Designing a minibinder against bacterial pseudouridylate synthase

Target, bacterial pseudouridylate synthase: MTIDYLHPQEEFLRTLDIKTLLPQQPPFVMVGKLTFFDARKAITETLVSAENIFTNAGTFSASGLIENIAQTCAVRIGYVNQYVLQRGIQIGFIGAIRNLDIYRLAKVGERITTIVEVMEEVFGMTLAKAQVVCDEEVLVTAEMKIAVKEEERK

Starting binder: VRERLYLDKKGRPRFLSVVELPAADGESKYVYVLLFVLLDPEKYPDGEIEVLFHILALVDKNGKVKVLIRSVAPSYKKDPKDVVREALAQ

Predicted complex (target, then binder):
């Protein structure tokens, strides 16, 4: 049975080991599962755990939420590279953030849903709009520019 | 995690996030640094933030720094060891 990698079902996405879609490794992975993908959008679900390196006194920090957004963007790029273009993982970095609003922080035990939508891709730069949501409450909105680094020999 | 707001020498707000995590060898620690600055609101009225440093490092018991992952805006050149040292001194 051939999987349509351009329009994957959620059941397929949830089988993916998210670490294979990112350059980061534990304990620096801030996203749990990829649950939606299409040409413009990706959604991750992440359970906030007490063991997370960005958790302090039961609260997932602002920088943890920013990293969660960035890694959701990276997961989308990683999925495209691996399942659509059949390439390897590219190293990416956060170039800029615009219109960042943090309405509240997430707490241990909460499951956050992070939605990123690609607005523009030009010359290895991705501009994305992002939301982090918990139980229909918006925690964060932002726009983020993600740059990928060209891989060279050596 | 430690998060701090402070002003740089140009009076621009900076946000620094530092995470320290003991490594499995019991003697080293991982240090994660996220540093960004709010750009001049007169030039960037919609509150634009530039990410200066996004670094993961391993620091041994003697304070020797090994950079593991560095994601830094191309326009900034600063020794990652100095970034880690400054972050730990905060």

All structures and changes in binding described here are computed predictions, not measurements.

1. Could the binder mutation I49W cost the starting design, the first reference, some of its grip? Prediction: No, the grip tightens. Position 49 keeps its backbone hydrogen bond to target I97 but stops packing against I97 and L100. Binder F36 now meets target I97, and binder G47 pairs with the backbone of target N99, so the benefit may be indirect. This variant becomes the reference.

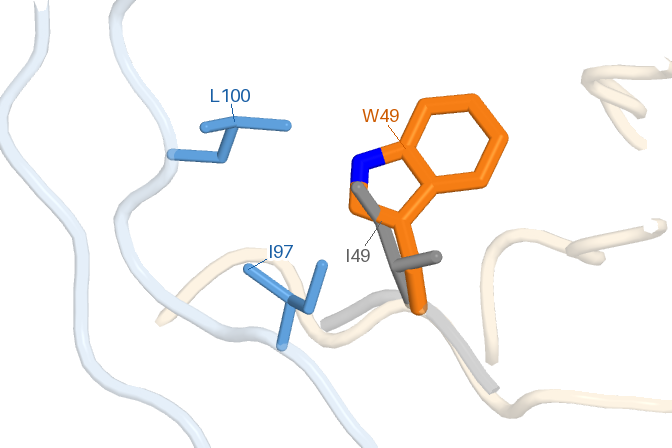
I49W beside target I97 and L100, with the old side chain gray, the new one orange and target residues blue. Dashes in these pictures mark polar contacts in a single prediction; the text goes by what most predictions agree on, which may be fewer bonds.

2. Is binding tighter, looser or the same with L56A? Prediction: About the same. Alanine still reaches target F28, suggesting that leucine's bulk is dispensable. Binder Y30 gains contact with target P27, while binder G47 loses its bond to target N99. The reference stays.

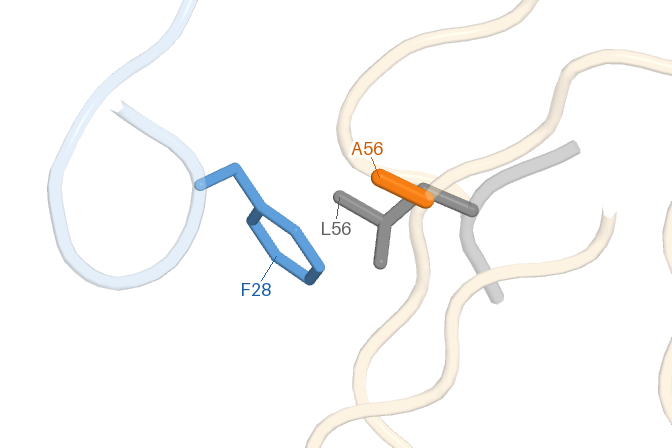
L56A beside target F28.

3. How does F15I+D46Y+L56I compare with the reference in affinity? Prediction: It falls short. In the reference, binder F15 rests against target S63, binder D46 against target R98 and N99, and binder L56 against target F28. The variant cannot be placed reliably, so its contacts offer no explanation. It is set aside.

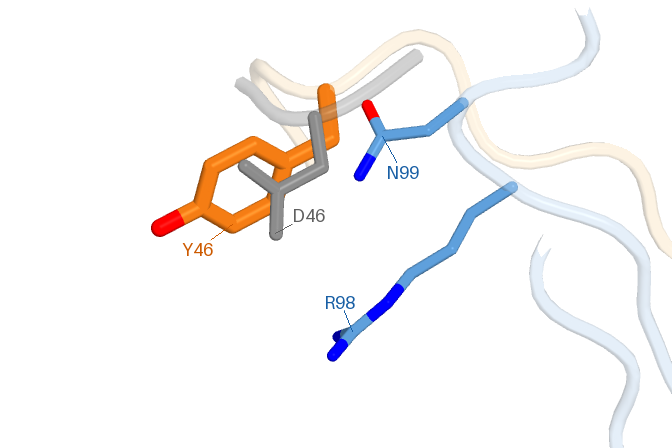
D46Y beside target R98 and N99.

4. Does the binder attach better after E3F+D46Y+E48W? Prediction: No, it attaches less well, and the reference stands. The modelled arrangement is again uncertain. Removing the binder's E3 hydrogen bonds to target S61, A62 and S63, or its E48 salt bridge to target K145, could be costly, but neither is tested alone.

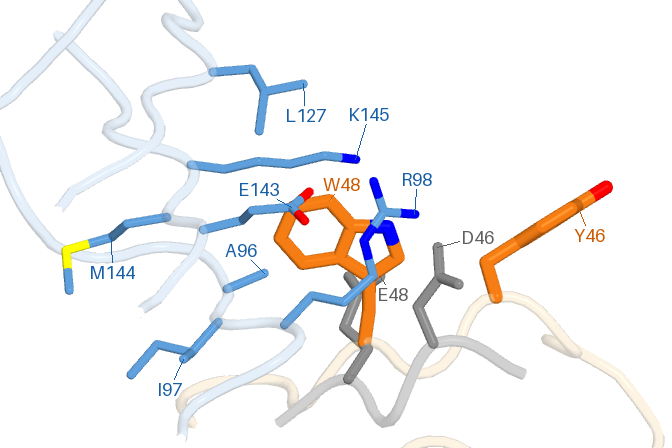
E48W and D46Y near target A96, I97, R98 and K145.

5. Could Y30S+S71F weaken the binder's hold? Prediction: Yes, the hold loosens. Serine at binder position 30 loses the tyrosine's contact with target F28, while position 71 touches target F93 either way. The missing aromatic packing is a plausible cause, though F71 may contribute. Neither mutation is kept.

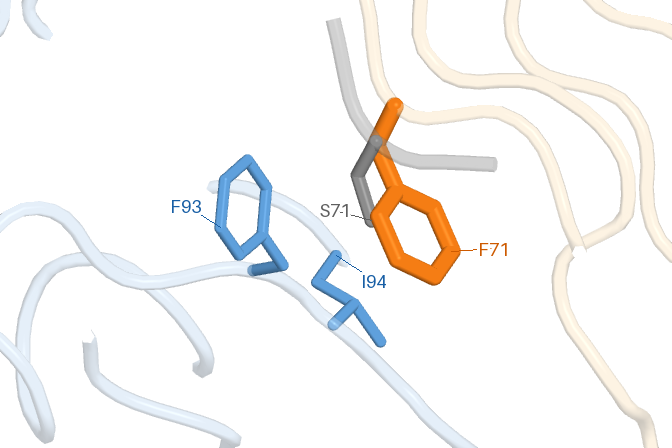
S71F beside target F93 and I94.

6. What is the verdict on W49Y: tighter, looser or the same? Prediction: Much the same. The backbone bond to target I97 survives, although the one between binder G47 and target N99 goes. Either aromatic side chain seems to suit this strand position, and W49 stays.

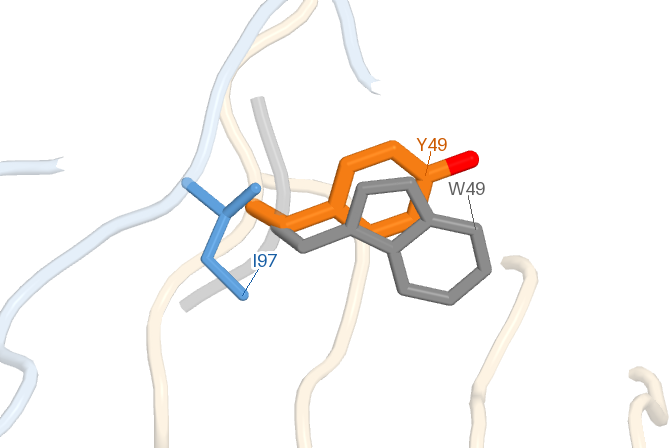
W49Y beside target I97.

7. How does the affinity of S17T+F36M+R70A compare with that of the reference? Prediction: It outperforms the reference. Binder T17 retains the hydrogen bond to target S63 and adds packing there, plausibly through its extra methyl group, as binder F15 loses that contact. Binder M36 still meets target I97 but no longer I66, and position 70 only grazes target F93 before and after. No single mutation can take the credit, and all three carry forward.

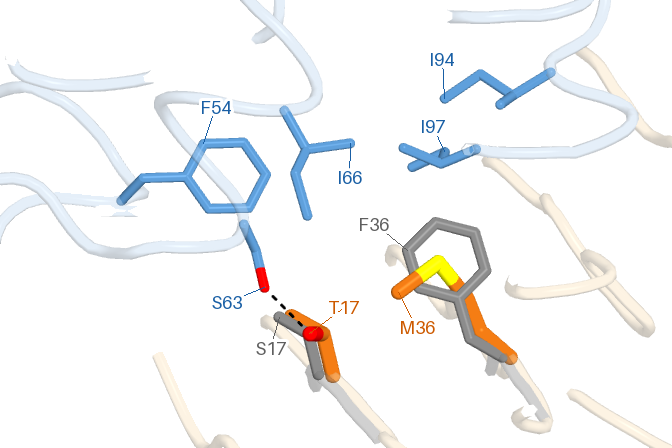
F36M and S17T near target S63, I66 and I97.

8. Does E3R+E48W+A70M improve attachment? Prediction: No, the binder attaches far less well. Binder W48 spreads over target A96, I97, R98, L127 and K145 but gives up the salt bridge. Binder R3 and M70 find no lasting partner, and binder V1, V19 and L21 lose target F54, I53 and P27, respectively. The new packing apparently cannot offset these losses, which include the binder's E3 hydrogen bonds. The reference stays.

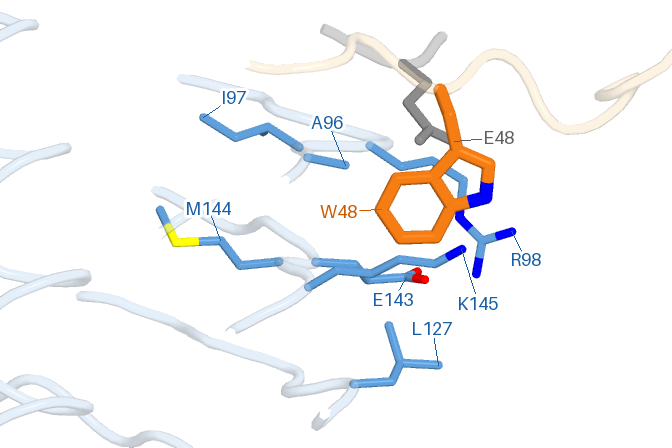
E48W among target A96, I97, R98, L127 and K145.

9. Could L56M+I69M cost the binder some grip? Prediction: No, the grip tightens greatly. Binder M56 keeps target F28 and adds Q24, while binder M69 keeps target F93 and adds P23 and Q24. Binder H54 gains packing on target F93 and a hydrogen bond to the I94 backbone, and binder L68 meets target F28. The long, flexible methionines may fit this target loop better than branched side chains. The pair enters the reference.

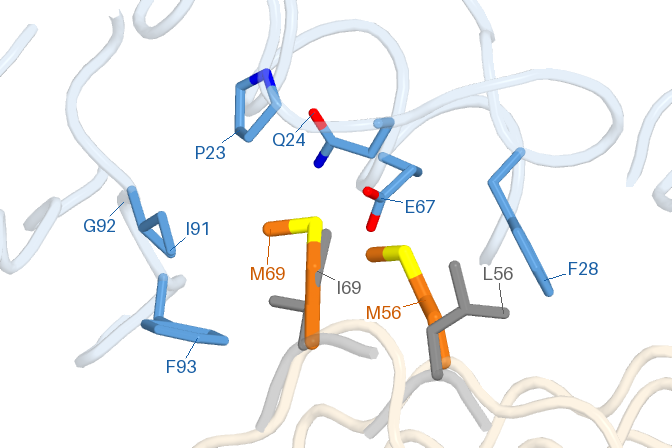
I69M and L56M near target P23, Q24, F28 and F93.

10. Does M56H leave binding tighter, looser or the same? Prediction: Looser. Histidine still touches target Q24 and F28, but binder H54 loses its contacts with target F93 and the I94 backbone. The rigid ring may disturb its neighbour, outweighing a backbone bond gained between binder D46 and target N99. M56 stays.

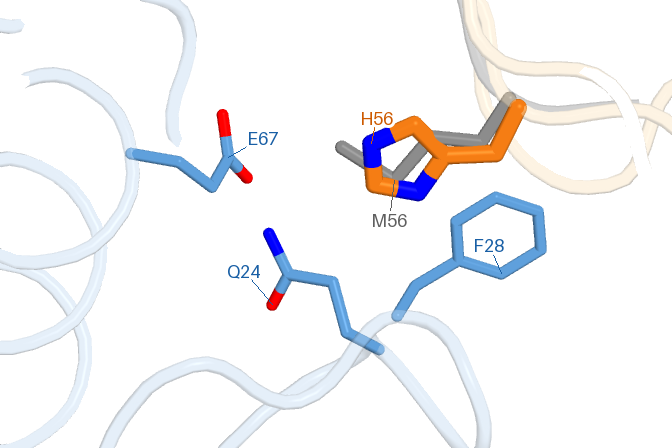
M56H beside target Q24, F28 and E67.

11. Where does T17S+V19A stand against the reference in affinity? Prediction: It falls far short and is dropped. Binder S17 keeps the hydrogen bond to target S63 without the packing, and binder A19 still touches target I53 and F54. Elsewhere, binder L34 and W49 gain contacts, while M36 loses target I97 and the binder's D46–G47 loop loses target N99. The smaller side chains may fill the interface less snugly.

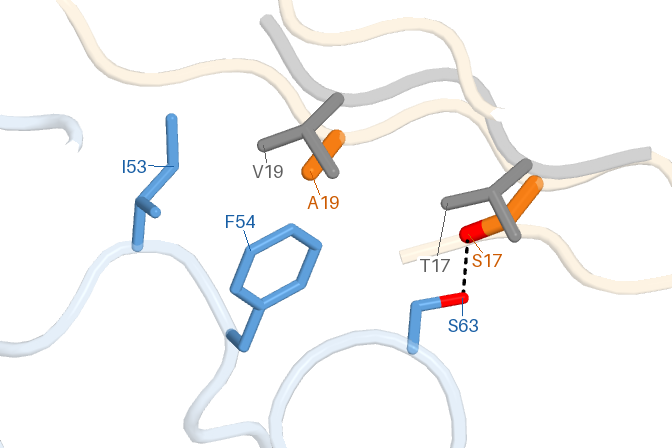
V19A and T17S beside target I53, F54 and S63.

12. Does the binder attach better with D46H? Prediction: No, about as before. Aspartate lies against target N99, whereas histidine only brushes it, suggesting that this loop side chain contributes little. D46 is retained.

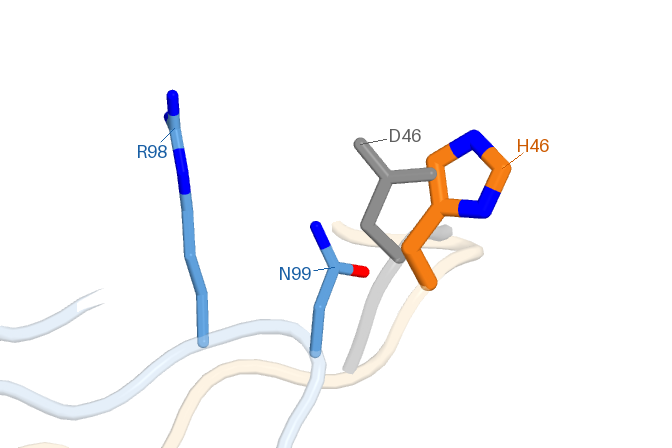
D46H beside target R98 and N99.

13. Might V31W+L34F+E50Y loosen the binder's grip? Prediction: Yes, sharply. All three original residues only skim the target. Binder W31 makes no stable contact, F34 presses on target S63 and I66, and binder Y50 pairs with the backbone of target I97. The binder shifts, gaining a salt bridge from its D46 to target R98 but losing hydrogen bonds from its E3. Added bulk may force this move. The reference stands.

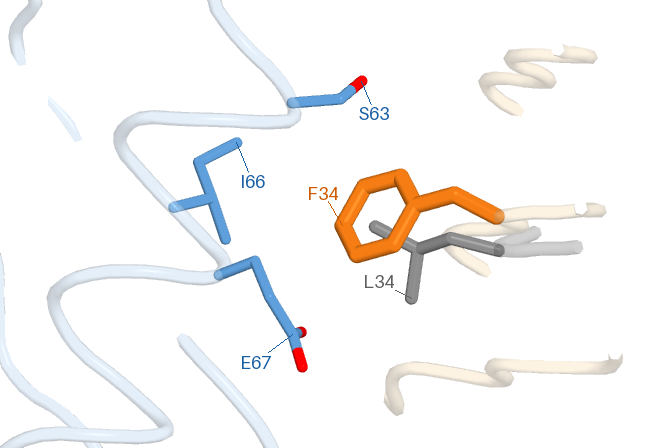
L34F beside target S63, I66 and E67.

14. What is the verdict on V1L+E3R+L68Y: tighter, looser or the same? Prediction: Looser. Binder L1 loses target F54, while binder Y68 keeps target F28. Binder R3 forms none of glutamate's hydrogen bonds, probably because arginine is a donor where an acceptor is needed. Its share of the decline is not isolated, and none of these mutations is kept.

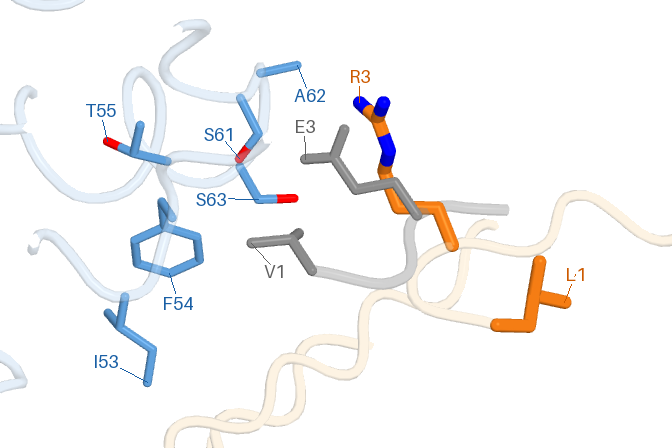
E3R and V1L near target F54, S61, A62 and S63.

15. How does H54F+L68E compare with the reference in affinity? Prediction: It falls far below it. Binder F54 still touches target F93 but loses histidine's hydrogen bonds to target E67 and the I94 backbone. Binder E68 scarcely reaches target F28, and binder Y32 stops packing against target E67. Both the missing polar ring and a charge beside a hydrophobic surface could be responsible. The reference stays.

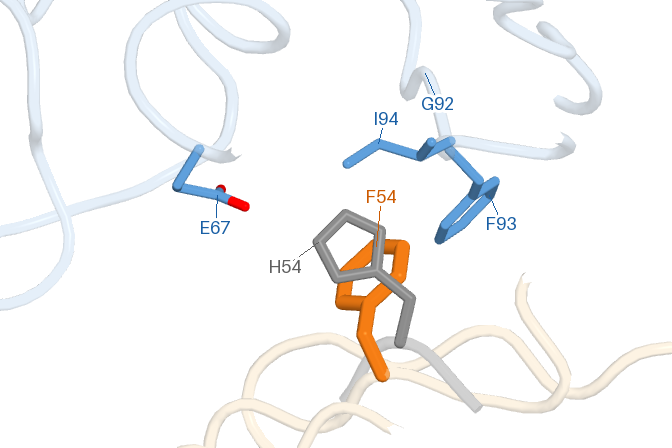
H54F beside target E67, F93 and I94.

The best design overall is variant 9, which carries S17T+F36M+I49W+L56M+I69M+R70A and is predicted to bind far better than the start.

Final binder: VRERLYLDKKGRPRFLTVVELPAADGESKYVYVLLMVLLDPEKYPDGEWEVLFHIMALVDKNGKVKVLMASVAPSYKKDPKDVVREALAQ

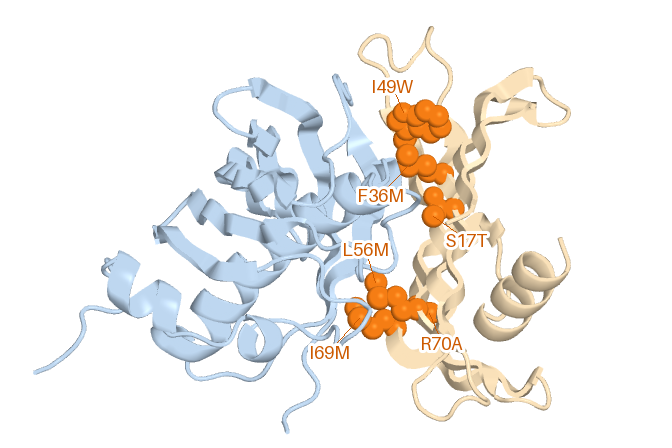
The final complex, with the target pale blue, the binder pale orange and side chains that differ from the start as orange spheres.

For this target, the predictions favor a binder with well-placed polar groups: E3 for target S61–S63, T17 for target S63, Y32 and H54 for target E67, and E48 for target K145. The backbones of binder G47, W49 and V51 pair with target N99, I97 and G95, and either tryptophan or tyrosine serves at binder position 49.

Around these bonds, they favor hydrophobic packing: binder V19 against target I53 and F54, an aromatic Y30 against target P27 and F28, and flexible methionines at binder positions 56 and 69 across target P23, Q24, F28 and F93.

They disfavor histidine at binder position 56. They also argue against replacing binder E3 or H54, shrinking positions 17, 19 or 30, charging position 68, and crowding 31, 34 and 50 with aromatics, though these cautions rest on combined mutations.